The target is an AtuA-like ferredoxin-fold domain-containing protein from bacteria.

Target sequence: MKIKLIDIAHGRSGDKGDAANVGIIAYDDAGYDIIKKHLTTERVKEHFKGICFGIIERYELPNLRALNFILNNTLGGGGTVSLKHDAQGKTLAAALLRMEIEV

Starting nanobody (VHH), numbered sequentially along the chain: QWQLVESGGGLVQAGGSLRLSCTASGFTFSDYRMGWYRQTAGNEREWVAAIYTGRLIFYADSVKGRFTISRDNAKNTVYLQMNSLKPEDTAVYYCAAYPGRDALGRDGYRYWGQGTPVTVSS

Co-folded model of the target and the binder:
Amino acid sequence: MKIKLIDIAHGRSGDKGDAANVGIIAYDDAGYDIIKKHLTTERVKEHFKGICFGIIERYELPNLRALNFILNNTLGGGGTVSLKHDAQGKTLAAALLRMEIEV
Amino acid sequence: QWQLVESGGGLVQAGGSLRLSCTASGFTFSDYRMGWYRQTAGNEREWVAAIYTGRLIFYADSVKGRFTISRDNAKNTVYLQMNSLKPEDTAVYYCAAYPGRDALGRDGYRYWGQGTPVTVSS
């Protein structure tokens, strides 16, 4: 069964220097287990191909049922593509939430 | 005000089946994501299955293929059909209700039942 990440989680994103951070917060324990299993740095890197040019770091926040990603070298290589869209209501978090996951 | 009442638990032999029911009142059932949890003595509750307001259904790996969650919004009831039961499925089973999409936090929107014990003998 294919789902969208938005079906099981919400997100927020921001920036600091040449990096962006994207937090994905599951709605419940089922959603958290799904994002821990499927939302890998490799999947996120492919999802942002052409936008994020650096290493992606993933951090688990189990008390919040959340994952936080650091997308290195995202703003320095394509600022008008990534953060100009944030200012217009199209955030990196919104973009990531469109990812499809096979469960 | 609100209420979740589980039923259908009991003693069953390994390989057998049970069907749990959870009837809700005091809130708009069709707006809630529903789930089943279980707890063994000395351990934290673990989620078992979830059914969202749409048709999305999720299972923990330990029960996938053996358990089936369903809901009947007209009866305000969520079900857990448990087949091919094993002694390790022995637990108190809890029904839970989570708010719809916009209730991102949280607190006071999550409801729990009192639990129904299930014992699977070998």

All structures and outcomes here are computed predictions, and none has been checked by experiment.

## Candidate 1

Is binding predicted to be tighter or looser after Y52→W/Y98→F?

Far looser. In the parent (the best design so far), Y52 of CDR2 rests against target I8 and D28 and hydrogen-bonds to D28, which Y98 of CDR3 also contacts. The candidate cannot be placed reliably on the target. Both hydroxyls are gone and position 52 is bulkier, so either swap could be responsible.

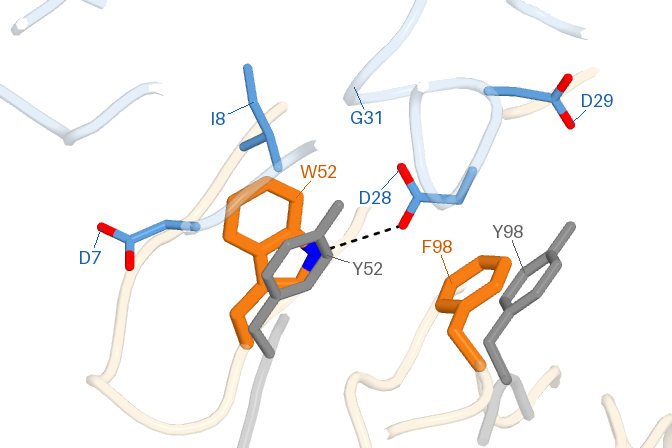
Y52→W/Y98→F near target D7, I8, D28, D29 and G31, with old side chains gray, new ones orange and target residues blue. Only one of the repeated predictions is pictured each time, with dashes for its possible hydrogen bonds; the text follows the consensus of the predictions, so the two can differ.

## Candidate 2

What is Y52→D/L104→G predicted to do to the interaction?

It loosens it greatly, leaving no dependable binding arrangement. Aspartate replaces the ring that lies on target I8 and probably brings a repelling charge toward target D28. Glycine removes a CDR3 leucine that only grazes target H10. Position 52 is the likelier cause, though the pair cannot establish that.

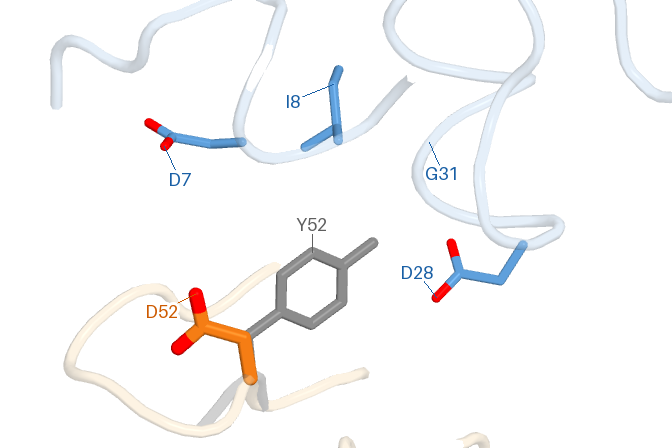
Y52→D, overlaid on the parent's pose, with target D7, I8, D28 and G31.

## Candidate 3

Is the R33→L/R101→V variant predicted to be a stronger binder?

No, a much weaker one, with no clear position on the target. In the parent, R33 of CDR1 and R101 of CDR3 both lean on target Y27, and R33 forms a salt bridge with target D28. Shorter, oily side chains may lack the reach or polarity for this patch.

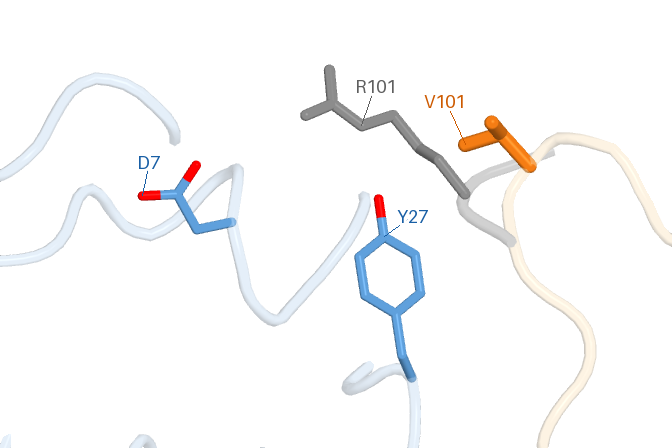
R101→V, overlaid on the parent's pose, with target D7 and Y27.

## Candidate 4

With Y98→H/R110→M, would the binder be expected to hold the target more firmly?

Yes, more firmly. In CDR3, H98 keeps the tyrosine's contact with target D28. R110 places a positive charge near target R65, whereas neutral M110 merely brushes it. Reduced repulsion or a better-fitting ring might help, but neither swap is isolated. Although binder R33 loses its salt bridge to target D28, this candidate becomes the parent.

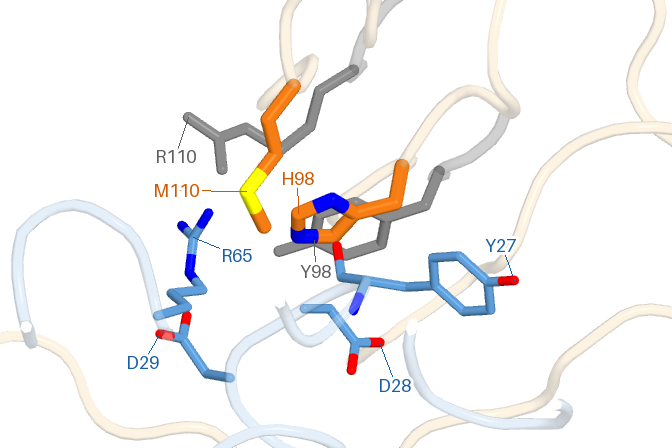
Y98→H/R110→M with target Y27, D28, D29 and R65.

## Candidate 5

Does R33→Y weaken predicted binding?

Yes, severely. The parent's R33 still lies against target Y27, but with tyrosine there is no trustworthy model of the complex. Since this swap comes alone, it suggests that a large, rigid ring fits poorly where a flexible arginine is tolerated.

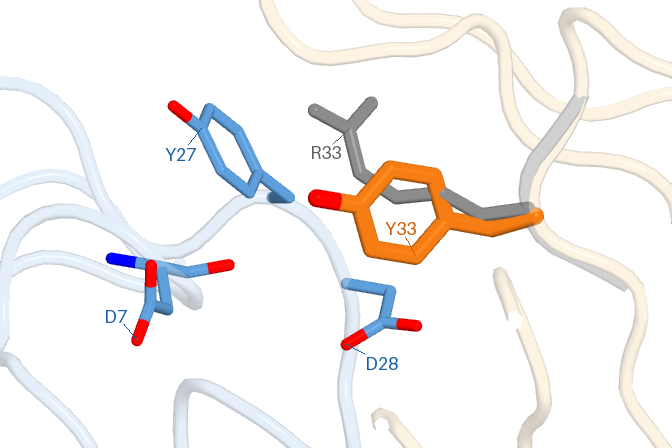
R33→Y, overlaid on the parent's pose, with target D7, Y27 and D28.

## Candidate 6

Tighter or looser predicted binding after I57→V/R101→T?

Looser. Position 57 in CDR2 just skims target M1 with either side chain. In this parent, R101 presses against target H10 and hydrogen-bonds to it, while T101 makes no lasting contact. Threonine is probably too short to reach, although a cost from valine cannot be excluded.

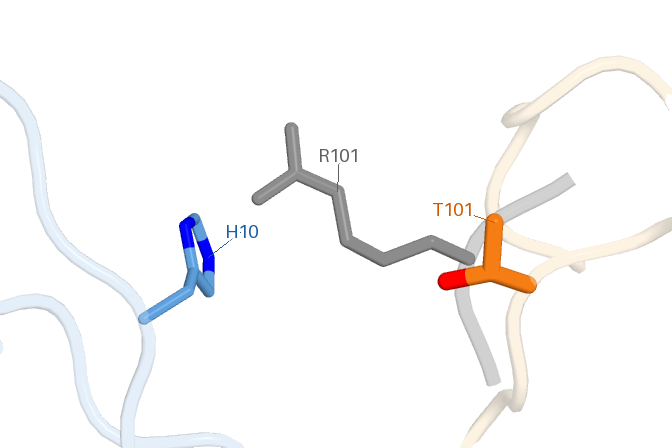
R101→T with target H10.

## Candidate 7

What does Y52→Q do to the modelled interaction?

It loosens it sharply, and the binder's placement becomes uncertain. Y52 both covers target I8 and hydrogen-bonds to target D28. Glutamine can also donate a hydrogen bond, so the loss suggests that the flat ring matters, perhaps for packing and for holding the hydroxyl in place.

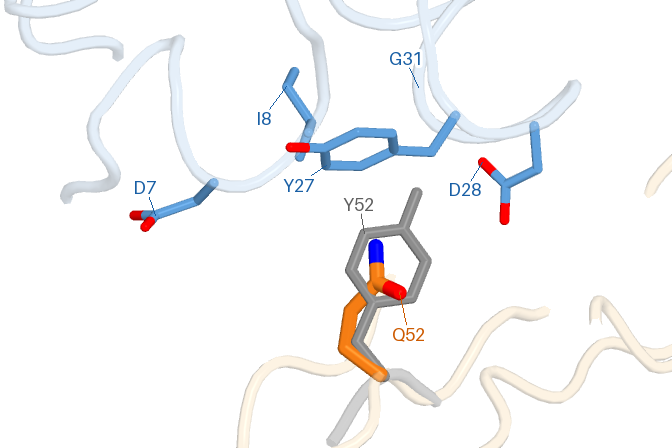
Y52→Q, overlaid on the parent's pose, with target D7, I8, Y27, D28 and G31.

## Candidate 8

Is R33→N/F58→M expected to make a stronger binder?

No, a weaker one. F58 of CDR2 sits in a hydrophobic cluster formed by target M1, I3, I8, I34 and V103, whereas M58 reaches only target I8 and A30. N33 gives up the arginine's contact with target Y27. The binder also shifts, so its R101 meets target Y27 and its L56 leaves target D7. This pair alone cannot apportion the loss.

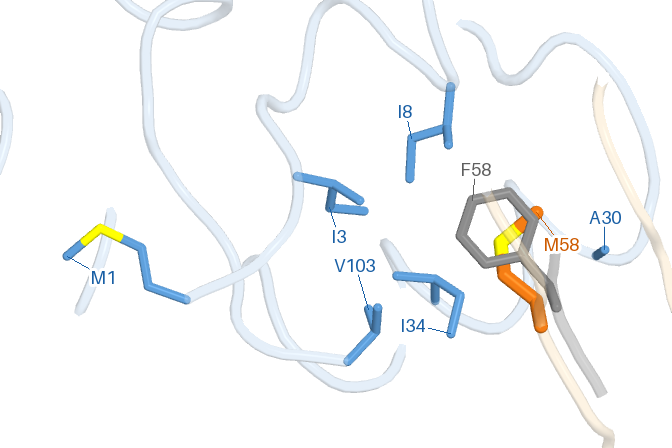
F58→M with target M1, I3, I8, A30, I34 and V103.

## Candidate 9

Given R33→N alone, would the modelled binder grip more firmly?

Yes, and the swap is carried forward. N33 only grazes target Y27, where arginine makes fuller contact. Meanwhile, binder L56 gains target I3 and binder F58 loses target V103. These contacts do not clearly explain the gain. Candidate 8 differs only by F58→M, so its loss can now be traced to methionine, which presumably fills the cluster less well.

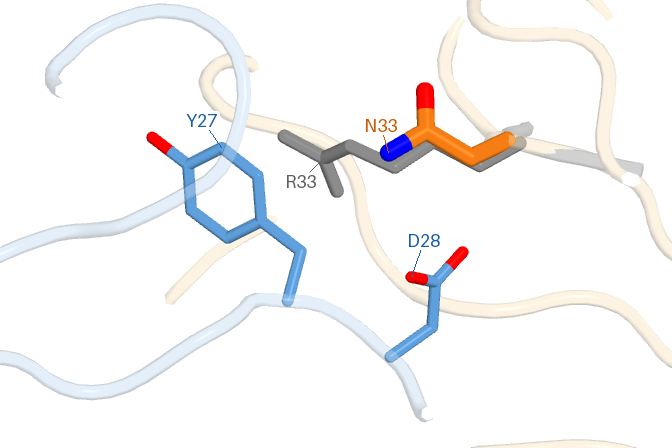
R33→N with target Y27 and D28.

## Candidate 10

Is L56→N/L104→A predicted to weaken binding?

Yes, greatly. L56 of CDR2 lies across target I3 and D7, which polar N56 scarcely reaches. A104 loses the leucine's contact with target H10. Binder H98 gains a hydrogen bond to target D28, but this apparently cannot offset the loss of nonpolar packing.

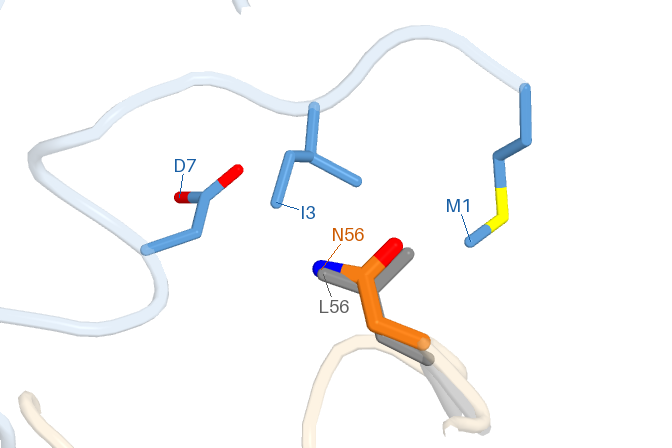
L56→N with target M1, I3 and D7.

## Candidate 11

Is computed binding tighter or looser after H98→T?

Much looser. In this parent, H98 only brushes target Y27 and R65, and T98 touches target Y27 and D28 just as lightly. Yet the binder shifts, and framework residues Y37 and W47 lose their hydrogen bonds to target D29 and D33, respectively. Histidine may help set the binder's orientation despite making little direct contact.

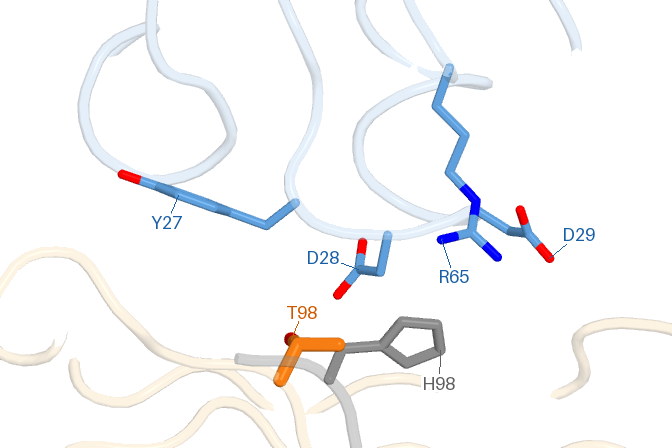
H98→T with target Y27, D28, D29 and R65.

## Candidate 12

What is N33→H/H98→Y expected to do to the interaction?

It loosens it a great deal. H33, like asparagine, hardly meets target Y27. Y98 trades histidine's light contacts for packing and a hydrogen bond with target D28. That looks favorable, so the contacts leave this result unexplained.

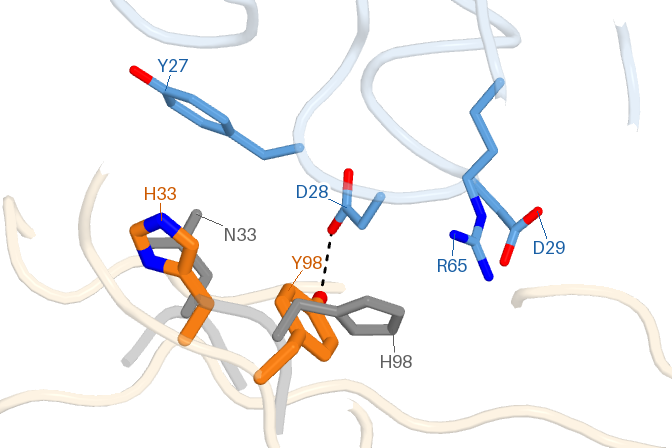
N33→H/H98→Y with target Y27, D28, D29 and R65.

## Candidate 13

Is the L104→A variant a stronger binder in the predictions?

No, it binds about as well, and the parent stays. Contact with target H10 disappears, while binder H98 gains a hydrogen bond to target D28, possibly compensating. This points to L56→N as the damaging swap in candidate 10, probably because asparagine is a poor partner for hydrophobic target I3.

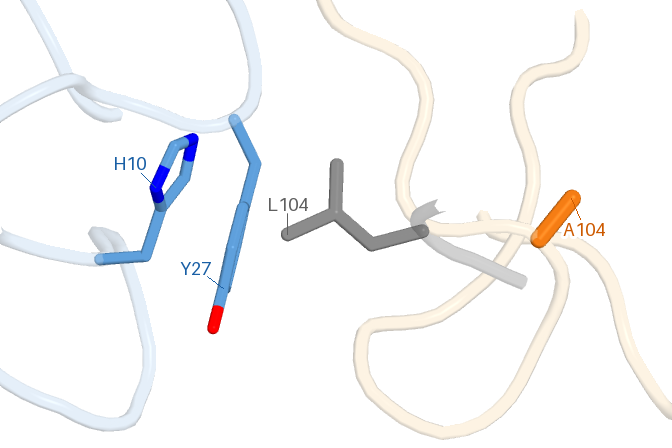
L104→A with target H10 and Y27.

## Candidate 14

Does R55→G/M110→R weaken modelled binding?

No, it strengthens it, and both swaps enter the parent. Position 55 in CDR2 has no persistent target contact before or after. Restored R110 lies against target R65 more fully than methionine does, despite the like charges, and binder L104 gains contact with target Y27. Glycine may ease the loop's shape, or the added packing may help, but neither swap is isolated. The result also cautions against crediting candidate 4 to reduced repulsion.

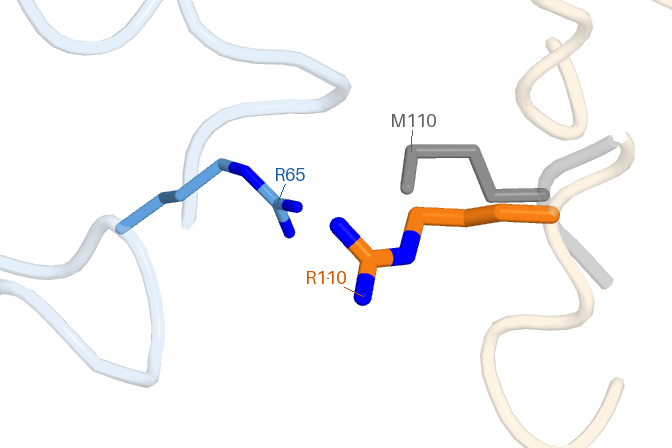
M110→R with target R65.

## Candidate 15

Carrying N33→R/Y52→H, would the binder be predicted to hold on more firmly?

No, far less firmly, with no convincing arrangement on the target. Arginine replaces the asparagine that skims target Y27, undoing an earlier gain. Histidine is shorter than tyrosine and may be unable to span target I8 and D28. Both swaps could contribute.

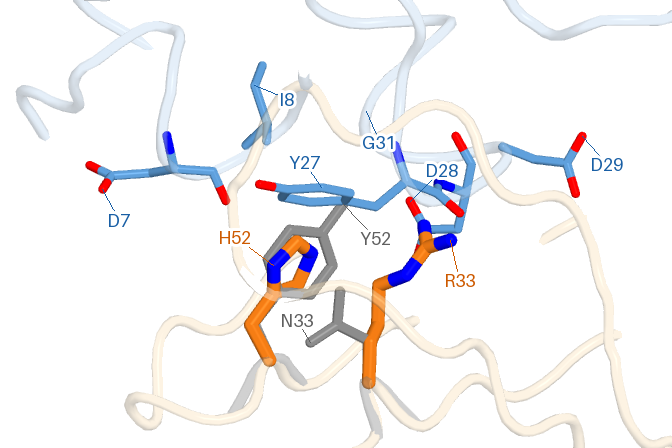
N33→R/Y52→H, overlaid on the parent's pose, with target D7, I8, Y27, D28, D29 and G31.

## Candidate 16

Should tighter or looser binding be expected after N33→L/L104→G?

Far looser, and no reliable complex emerges. Leucine replaces a small polar group beside target Y27, while glycine removes the side chain now resting on target H10 and Y27. Alanine at 104 is tolerated in an earlier parent, so leucine at 33 or added CDR3 flexibility may be at fault.

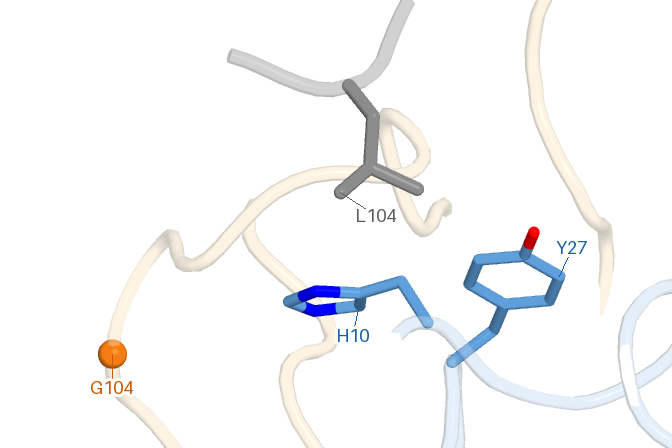
L104→G, overlaid on the parent's pose, with target H10 and Y27.

## Candidate 17

What does F58→G/R110→H do to the predicted interaction?

It loosens it drastically, leaving the binding position unresolved. Glycine removes the ring nestled among target M1, I3, I8 and I34, and histidine replaces the arginine lying against target R65. An emptied hydrophobic cluster is the likelier cause, given the cost of F58→M, but the swaps come together.

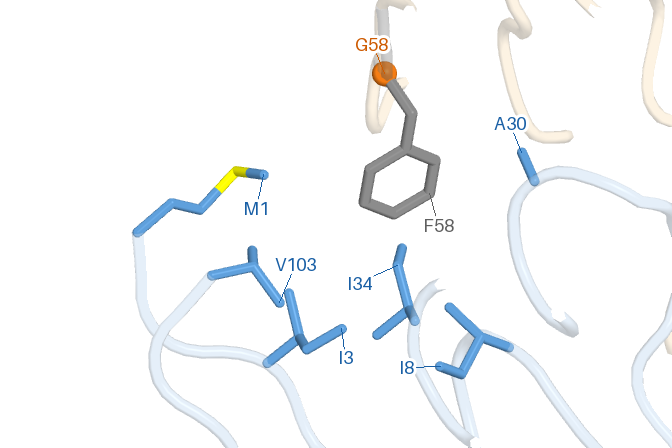
F58→G, overlaid on the parent's pose, with target M1, I3, I8, A30, I34 and V103.

## What the predictions favor

The best design overall is candidate 14, predicted to bind far better than the start. It carries R33→N/R55→G/Y98→H, with position 110 back at arginine.

Its sequence: QWQLVESGGGLVQAGGSLRLSCTASGFTFSDYNMGWYRQTAGNEREWVAAIYTGGLIFYADSVKGRFTISRDNAKNTVYLQMNSLKPEDTAVYYCAAHPGRDALGRDGYRYWGQGTPVTVSS

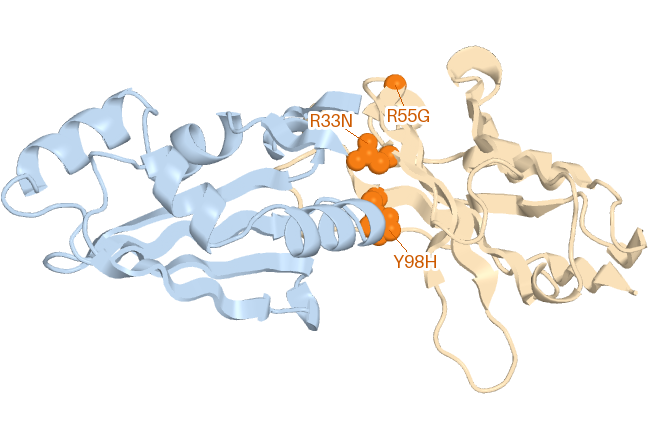
The whole final complex, with the target pale blue, the binder pale orange and side chains differing from the start as orange spheres.

The predictions favor an aromatic and hydrophobic CDR2. Tyrosine at 52 covers target I8 and hydrogen-bonds to target D28, leucine at 56 lies on target I3 and D7, and phenylalanine at 58 fills the cluster of target M1, I3, I8 and I34. Framework Y37 and W47, never varied here, add hydrogen bonds to target D29 and D33.

Around this core, asparagine fares best at binder position 33 and histidine at 98, beside target D28. A long, positive side chain appears useful at 101, where the final arginine contacts target I6 and Y27 and forms a salt bridge with target D7. Binder L104 rests on target H10 and Y27 but seems less essential, and G55 and R110 are supported only as a pair.

The predictions argue against replacing binder Y52, making 56 polar, removing the ring at 58, or putting tyrosine at 33 or threonine at 98. An extra hydrogen bond or one fewer like-charge pair is not enough to expect tighter binding.